Q: How does a small helical protein hold on to a surface that is strongly basic in some places and greasy in others? That is the problem posed by 50S ribosomal protein L17, a bacterial protein of the large ribosomal subunit. The binder is a 93-residue minibinder.

The target sequence is: MRHQKKRRIMLPKGRREALIRGLAQSLVLHEQIKTTEARAKVLKGFVDKLINHAKKEDKVSAIRSVNEHLYDKNAAKKLIEVIATRYTDKTSGYTKTIKAGCRAGDSAPMVIVKLT

The starting binder is: DDLEALIALARRIRRAVASGEFPSSVGEFVRAINRLNTAVYGMPESDLKDALLDIVAELQDIVVDYDDVDDMLDAADRIIRRLERIREREAHQ

Backbone model:
Amino acid sequence: MRHQKKRRIMLPKGRREALIRGLAQSLVLHEQIKTTEARAKVLKGFVDKLINHAKKEDKVSAIRSVNEHLYDKNAAKKLIEVIATRYTDKTSGYTKTIKAGCRAGDSAPMVIVKLT
Amino acid sequence: DDLEALIALARRIRRAVASGEFPSSVGEFVRAINRLNTAVYGMPESDLKDALLDIVAELQDIVVDYDDVDDMLDAADRIIRRLERIREREAHQ
Repeated sequence: MRHQKKRRIMLPKGRREALIRGLAQSLVLHEQIKTTEARAKVLKGFVDKLINHAKKEDKVSAIRSVNEHLYDKNAAKKLIEVIATRYTDKTSGYTKTIKAGCRAGDSAPMVIVKLT
Repeated sequence: DDLEALIALARRIRRAVASGEFPSSVGEFVRAINRLNTAVYGMPESDLKDALLDIVAELQDIVVDYDDVDDMLDAADRIIRRLERIREREAHQ
């Protein structure tokens, strides 16, 4: 019998996490990025956690925690030395999302994610 | 420069999917996409930058969310054609 057979790919573990790390590094370096609304939701949670790691009073612990998540040395340095000092009076909500329309092709909703 | 790098990356991804090598190369592709995404954010504000950011976002979806070879090949082919049309427009300006 002839059927159109789906050719499935077994996706490696951690692939989405690796992408989110890269987006977070771009956000730290440029302080805003454009992405899909769905990805922005995941990114916001990750960035909140990341900034809270960078805010730790023990600097060795902060550096260690940040380096578990970021591999770009410039992004990690900026996060700890510059960004973490901005948010002394809160523990979350370090980003905001601005609607940026839909992309061509599939009309996926796009947003701009900015540091507050 | 960033346009040519993005075309080359899309073609590398397409070849890896077609050859069955893609699952073992996903980490490499995610890193390459992340580097290009960061570079594109550094471009001057322009219609070209906006188009490339949208295409980078589509390529990200292909690499991490697609789980069907034929869907990935079709999407990669569409992206490559779109990038080649952009390259032609840039060459005629």

What does each side bring to the contact?

A: The target offers many positive charges, among them K6, R7, R8, R15, R16, K34, R39 and R103, with D106 as a negative exception. Between them lie greasy patches around I9, L11, P12, A18, L19 and I33. A binder therefore needs acids facing the charges and nonpolar side chains facing the patches. The starting binder does this with three helices. Helix 2 lays F22, P23, V26 and V30 along the greasy strip, helix 3 points D54, D61 and D65 at target K34, R16, R39 and R103, and the start of helix 4, with the loop before it, meets K6 to I9. All the structures and verdicts discussed here are calculated; none has been measured.

Q: Start with helix 2 and the candidate T38F. Is this a worse binder than the starting design?

A: No, it is predicted to bind better, so F38 is carried forward. T38 hydrogen-bonds to the target's S26, and its backbone hydrogen-bonds to H30. F38 keeps the backbone bond but swaps the S26 bond for packing on S26, L29 and H30. A likely reason is that a large nonpolar ring covers more of this surface than a small polar side chain can.

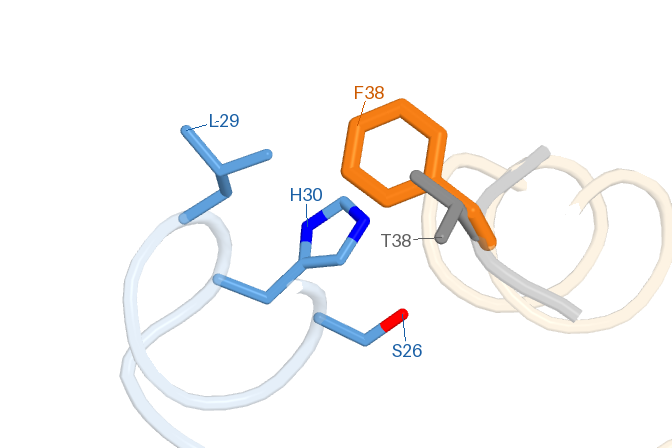
Close-up of T38F, with the old side chain gray, the new one orange and target residues S26, L29 and H30 blue. Throughout, dashed lines are the polar contacts of just the one model drawn; the description keeps to bonds found in a majority of the models.

Q: Next is helix 3, with E58R. Would you expect this change to help the binder engage the target?

A: No, predicted engagement seems unaffected, and E58 stays. E58 packs on target R103 but sits near D106, which has the same charge. R58 reverses the situation: it forms a salt bridge with D106 and now has R103 as its like-charged neighbor. Gain and cost plausibly cancel. The salt bridge from the binder's D54 to target K34 also disappears in this model.

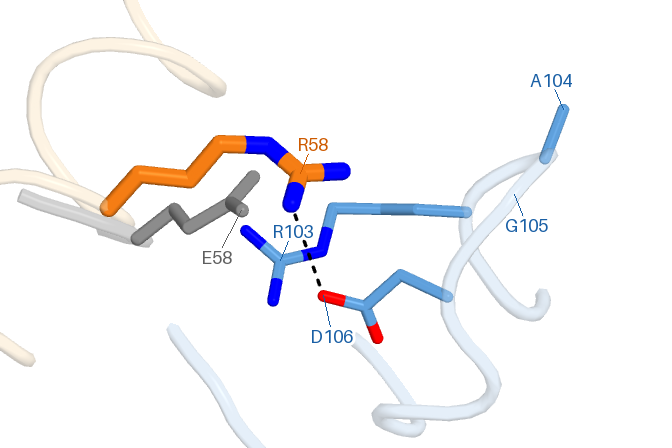
Close-up of E58R near target residues R103, A104, G105 and D106.

Q: Back on helix 2, take V30Y. Would the complex be more or less stable?

A: Much less stable, by the prediction, so V30 stays. V30 packs on A18 and L19 of the target. With Y30 the modelling settles on no trustworthy arrangement, so there are no new contacts to read. The likeliest explanation is size: tyrosine is far bulkier than valine, and this closely packed spot may have no room for it.

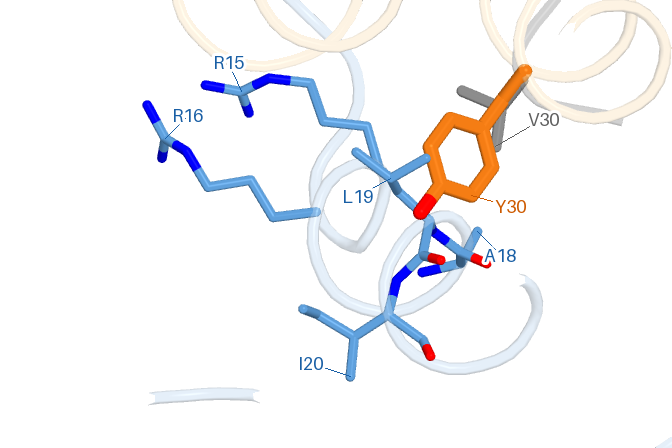
Close-up of V30Y, laid onto the earlier design's pose, near target residues R15, R16, A18, L19 and I20.

Q: Does binding survive F22R, near the start of helix 2?

A: No, it is predicted to weaken badly, and the current lead keeps F22. The phenylalanine packs on target I9 and L11. R22 leaves both and packs on M10 instead, while the neighboring P23 loses I9 and V26 loses R15. Putting a positive charge where a greasy ring was, on an already basic target, is a plausible cause.

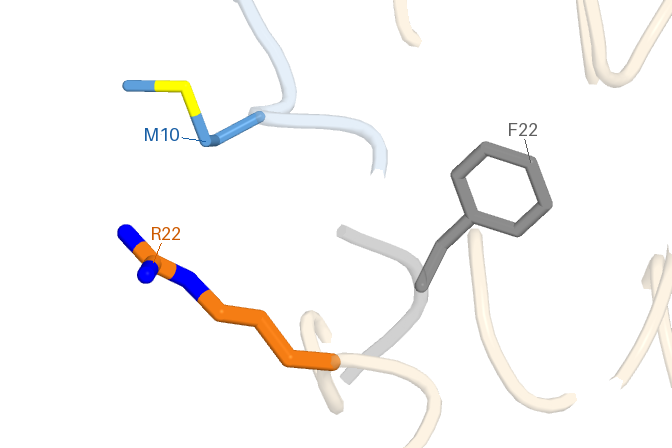
Close-up of F22R beside target residue M10, with the old binder laid onto the new pose.

Q: On helix 3, D54E keeps the charge and adds length. Would this candidate bind better or worse than the current lead?

A: Far worse, according to the prediction, so D54 stays. The aspartate forms a salt bridge with target K34 and packs on R103; E54 keeps only the R103 packing. The lost bridge cannot be the whole story, because E58R loses it too at no predicted cost. The extra length itself may suit this spot poorly, but the contacts don't settle it.

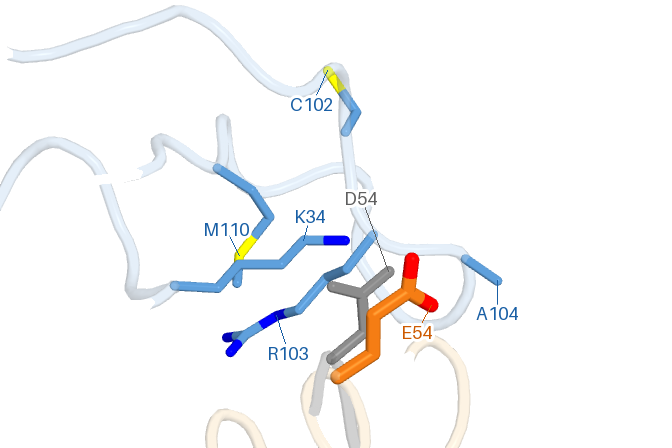
Close-up of D54E near target residues K34, C102, R103, A104 and M110.

Q: What about F22H+R82Y, which pairs helix 2 with helix 4? Does it push affinity up or down?

A: Down, and by a large margin in the prediction; neither change is kept. H22 still packs on target I9 but gives up L11, and the binder's M72 loses I9 as well. R82 only grazes A104 and G105, and Y82 makes no steady contact. The two changes aren't separated here, but F22R also fails badly by itself, so the loss of the greasy ring is the likelier culprit.

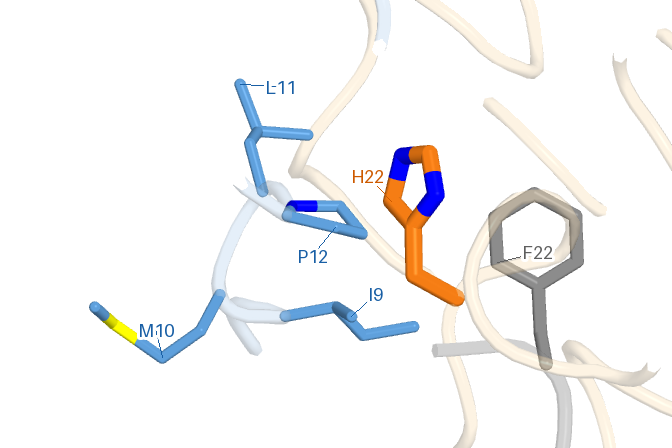
Close-up of F22H near target residues I9, M10, L11 and P12.

Q: Consider N34H+Q60M, on helices 2 and 3. Is this binder worse than the current lead?

A: Yes, it is predicted to bind worse, so N34 and Q60 stay. The side chain of N34 hydrogen-bonds to the backbone of target A18 and packs on G22. H34 bonds to the backbone of L19 instead and packs on L19, G22 and L23, while M60 adds L23 to the L19 packing that Q60 already has. Elsewhere, V26 loses R15 and F38 loses S26. Perhaps the larger side chains disturb their neighbors, but nothing here shows which change is to blame.

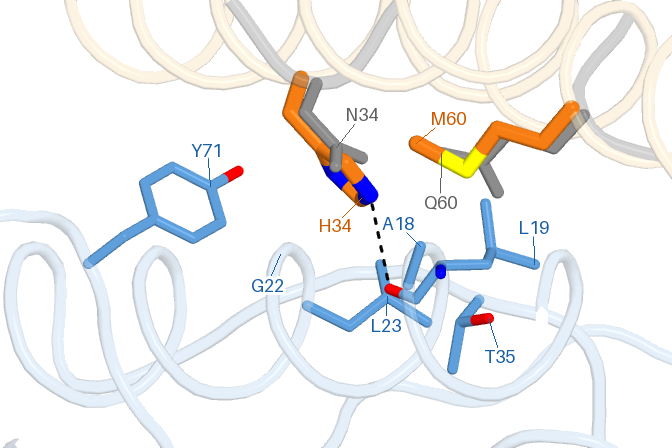
Close-up of N34H+Q60M near target residues A18, L19, G22, L23, T35 and Y71.

Q: Now V69I, at the start of helix 4. Would you expect it to help engagement?

A: No, predicted engagement is about the same, and V69 stays. Both side chains pack on target R7 and I9, and both residues keep a backbone-to-backbone hydrogen bond with R7. Valine and isoleucine are alike in shape and greasiness, which probably explains the even result.

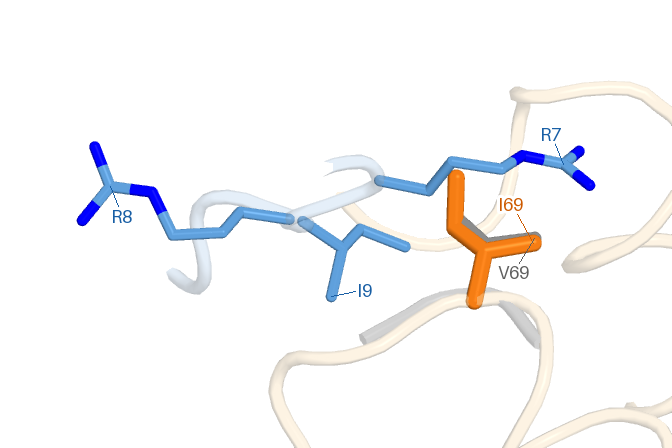
Close-up of V69I near target residues R7, R8 and I9.

Q: D67Q+R82M joins the loop before helix 4 to a position further along that helix. Is the complex more or less stable?

A: More stable, by the prediction, so both changes join the current lead. D67 has a salt bridge with target R8; Q67 replaces it with a hydrogen bond and packing on R8, and the backbone bond with I9 remains. M82 packs on G105, which R82 only grazes, and R78 gains a hydrogen bond to G105's backbone. Added contact around G105 may contribute, but the pair alone cannot say which change matters.

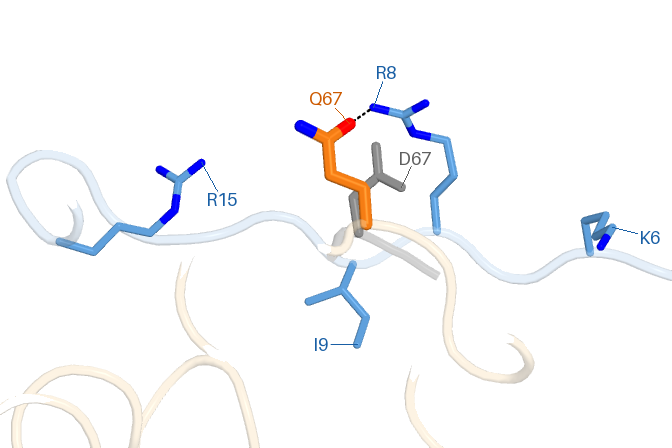
Close-up of D67Q near target residues K6, R8, I9 and R15.

Q: Does binding survive V26I+E58K, on helices 2 and 3?

A: No, it is predicted to weaken greatly, and neither change is adopted. V26 packs on target P12 and R15; I26 keeps P12 but trades R15 for L11. K58 forms a salt bridge with D106 while sitting near the like-charged R103, much as R58 does. The contacts of R78 and M82 with G105 are weakened or lost too. Since E58R is tolerated in an earlier lead, the bulkier I26 draws more suspicion, though it is never tried alone.

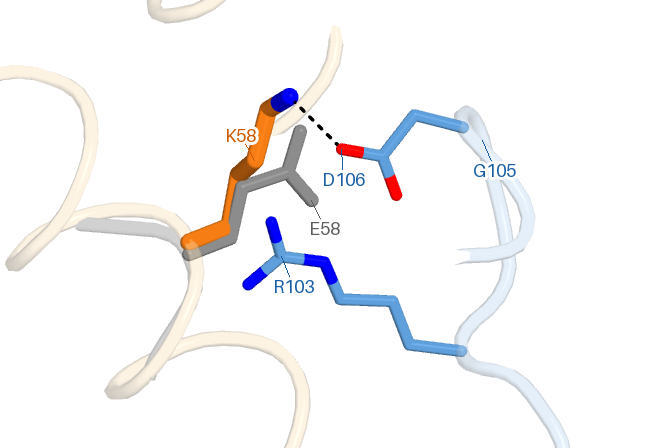
Close-up of E58K near target residues R103, G105 and D106.

Q: Q67D restores the loop's original acid while keeping M82. Is it better or worse than the current lead?

A: Neither; the prediction is about the same, so Q67 stays. D67 regains the salt bridge with target R8 and keeps the backbone bond with I9. Several contacts elsewhere drop out, including F38's backbone bond to H30. A charged or a neutral polar partner seems to serve R8 equally well. That suggests the earlier gain owes more to M82, or to the pairing, than to Q67 alone.

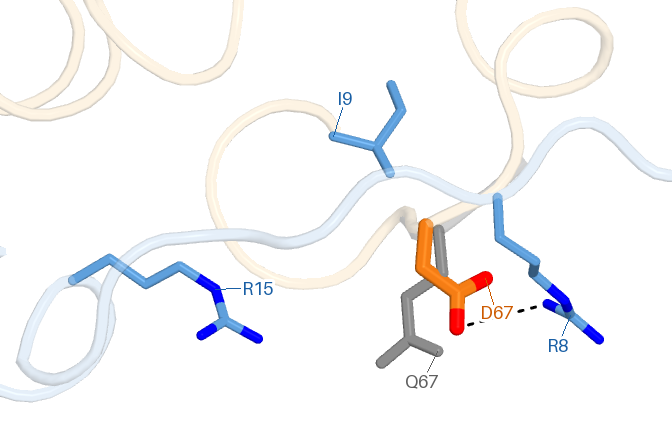
Close-up of Q67D near target residues R8, I9 and R15.

Q: On helix 2, does Y41T push affinity up or down?

A: Up, by the prediction, and T41 is carried forward. Y41 packs on target H30, I33 and K34, and its side chain hydrogen-bonds to K34's backbone. T41 keeps only H30 and I33, so the gain comes despite fewer direct contacts. A smaller side chain may let the surroundings settle more closely; the binder's A57, for instance, now packs on M110.

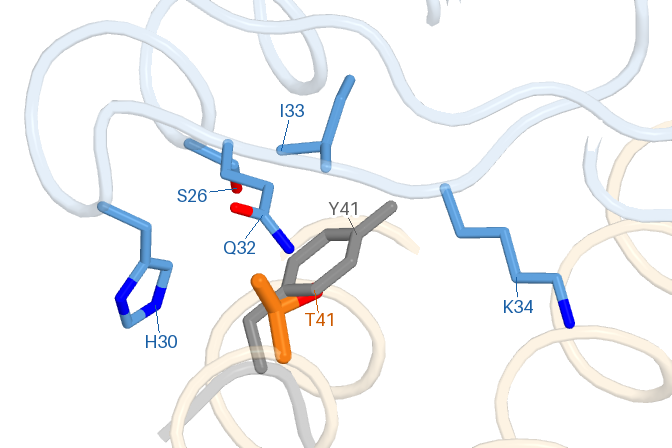
Close-up of Y41T near target residues S26, H30, Q32, I33 and K34.

Q: F38L+T41Q alters two positions already changed. Is it a worse binder than the current lead?

A: No, it is predicted to bind about the same, and F38 and T41 stay. L38 keeps all of F38's contacts with target S26, L29 and H30. Q41 still packs on H30 and I33 and adds a hydrogen bond to K34's backbone. Leucine is also large and nonpolar, so it may well stand in for phenylalanine, although opposing effects within the pair could be hidden.

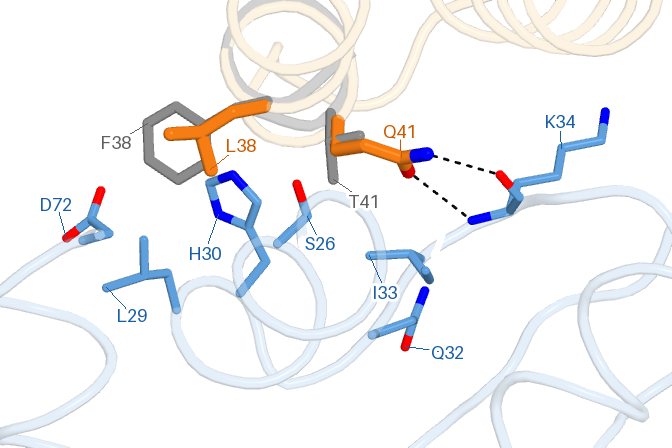
Close-up of F38L+T41Q near target residues S26, L29, H30, Q32, I33, K34 and D72.

Q: D50N removes a charge from helix 3. Should it help engagement?

A: No, predicted engagement seems unchanged, and D50 stays. Either side chain makes only marginal contact with target K34. With so little touching, losing the charge probably has little to act on.

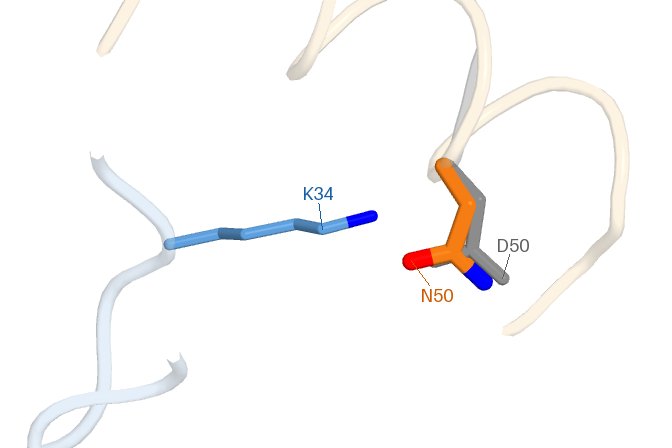
Close-up of D50N near target residue K34.

Q: V26W+A57Y puts an aromatic on each of helices 2 and 3. More or less stable?

A: Less stable, in the prediction, so V26 and A57 remain. W26 keeps target P12 and trades R15 for L11. Y57 packs on K34 and M110 and hydrogen-bonds to K34's backbone, but A57's own backbone bond to R103 is gone. P23, T41 and L53 each lose a contact as well. Two bulky rings may push neighbors out of place, though the pair leaves open which matters more.

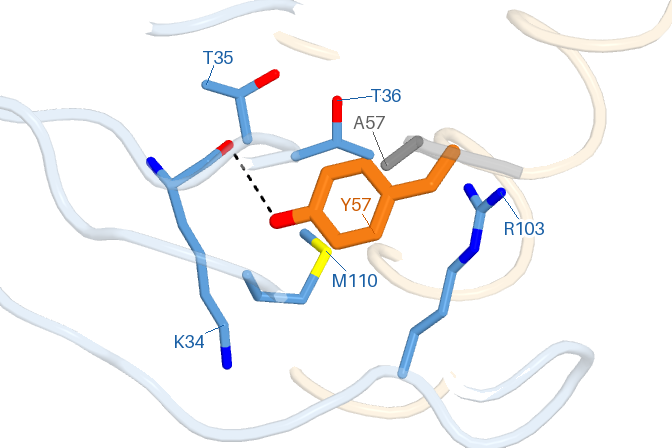
Close-up of A57Y near target residues K34, T35, T36, R103 and M110.

Q: Does binding survive E58Q, the neutral version of that helix 3 residue?

A: Yes, it is predicted to stay intact without improving, so E58 is kept. Q58 still packs on target R103, no longer has a like charge near D106, and hydrogen-bonds to A104's backbone. Relief from the repulsion may be offset by a weaker attraction to R103.

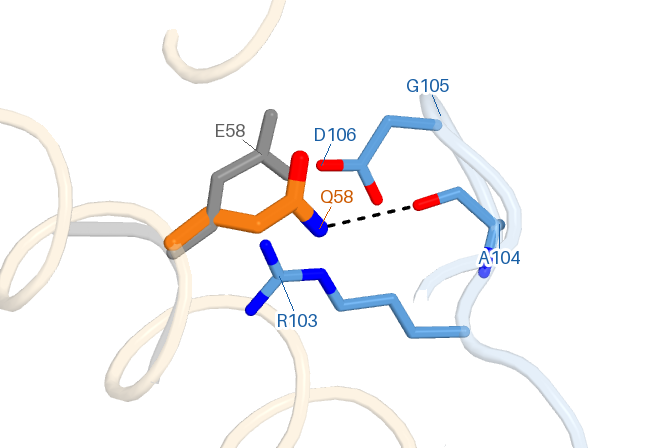
Close-up of E58Q near target residues R103, A104, G105 and D106.

Q: And V69L, on helix 4: better or worse than the current lead?

A: Neither; it is predicted to be about level, and V69 stays. L69 retains the packing on target R7 and I9 and the backbone bond with R7, while P23 loses its contact with I9. As with isoleucine, one aliphatic side chain appears to replace another without trouble.

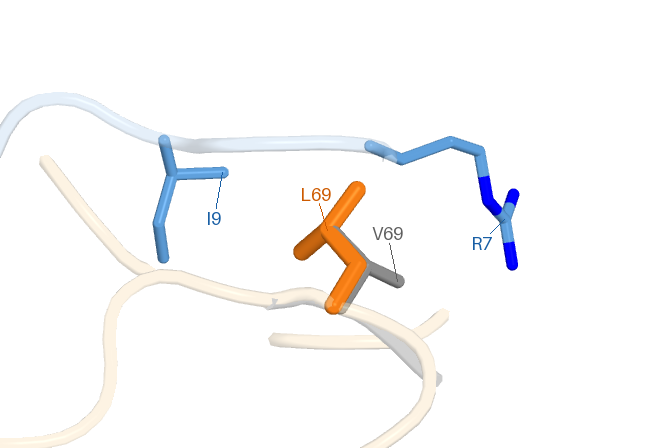
Close-up of V69L near target residues R7 and I9.

Q: L53Y sits on helix 3. Does it push affinity up or down?

A: Down, by the prediction, so L53 stays. L53 packs on target K34. Y53 does too, and adds packing on I33 and a hydrogen bond to K34's backbone, yet T41 loses I33. The added contacts don't explain the decline; the larger ring may crowd T41.

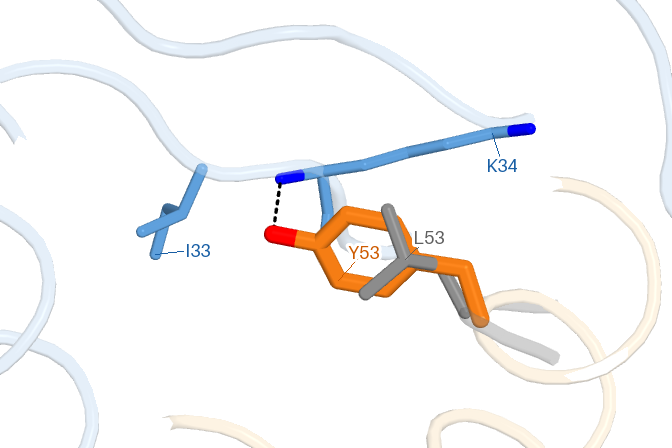
Close-up of L53Y near target residues I33 and K34.

Q: D50S makes that helix 3 position small and neutral. Is this a worse binder?

A: No, it is predicted to bind about the same, and D50 is retained. S50 makes a hydrogen bond to target K34, where D50 has only marginal contact. One extra polar bond at this spot seems to count for little.

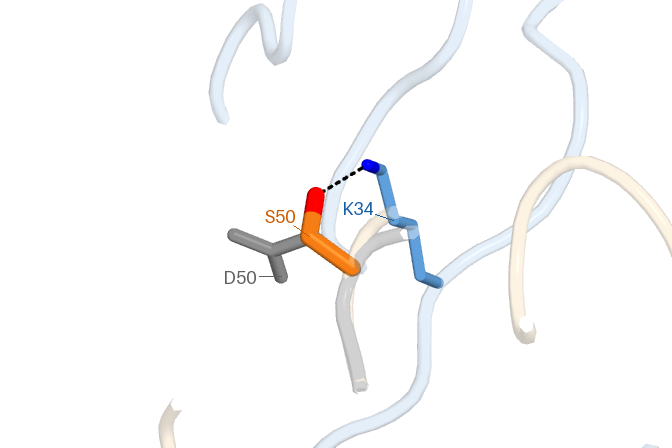
Close-up of D50S near target residue K34.

Q: Which design stands as the best overall?

A: It is the lead that carries T38F, D67Q, R82M and Y41T, and it is predicted to bind far better than the starting design.

The final binder is: DDLEALIALARRIRRAVASGEFPSSVGEFVRAINRLNFAVTGMPESDLKDALLDIVAELQDIVVDYQDVDDMLDAADRIIRMLERIREREAHQ

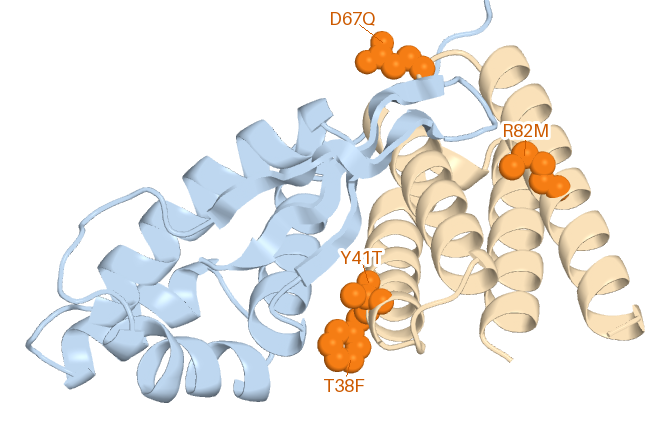
The whole final complex, with the target pale blue, the binder pale orange and the side chains that differ from the start as orange spheres.

Q: What does this target want from a binder?

A: The predictions favor a greasy ridge on helix 2 beside an acidic face on helix 3. At 22, phenylalanine suits target I9 and L11; arginine fails there, and histidine fails in a pair. At 30, valine fits against A18 and L19, and tyrosine is best avoided. Position 38 wants a large nonpolar side chain: phenylalanine beats threonine, and leucine looks comparable, though it is tried only alongside T41Q. At 41, threonine is favored over tyrosine.

On helix 3, D54 faces K34 and R103, and even glutamate is a poor substitute. D61 and D65 bridge to R16, R39 and R103, which makes good chemical sense, but neither is tested. Leucine is preferred to tyrosine at 53. V26, N34, A57 and Q60 are best left alone for now, since changes there lose only in pairs and the blame stays shared.

Other places are forgiving. Position 69 accepts valine, isoleucine or leucine, 67 accepts aspartate or glutamine, and 50 matters little. Position 58 tolerates glutamate, glutamine or arginine, while lysine is seen only in a failing pair. Methionine at 82 is worth keeping, with some doubt because it arrives with Q67. Above all, avoid adding bulk where the fit is already close, and don't assume that more contacts mean stronger predicted binding: Y41T gains with fewer of its own, and L53Y loses with more.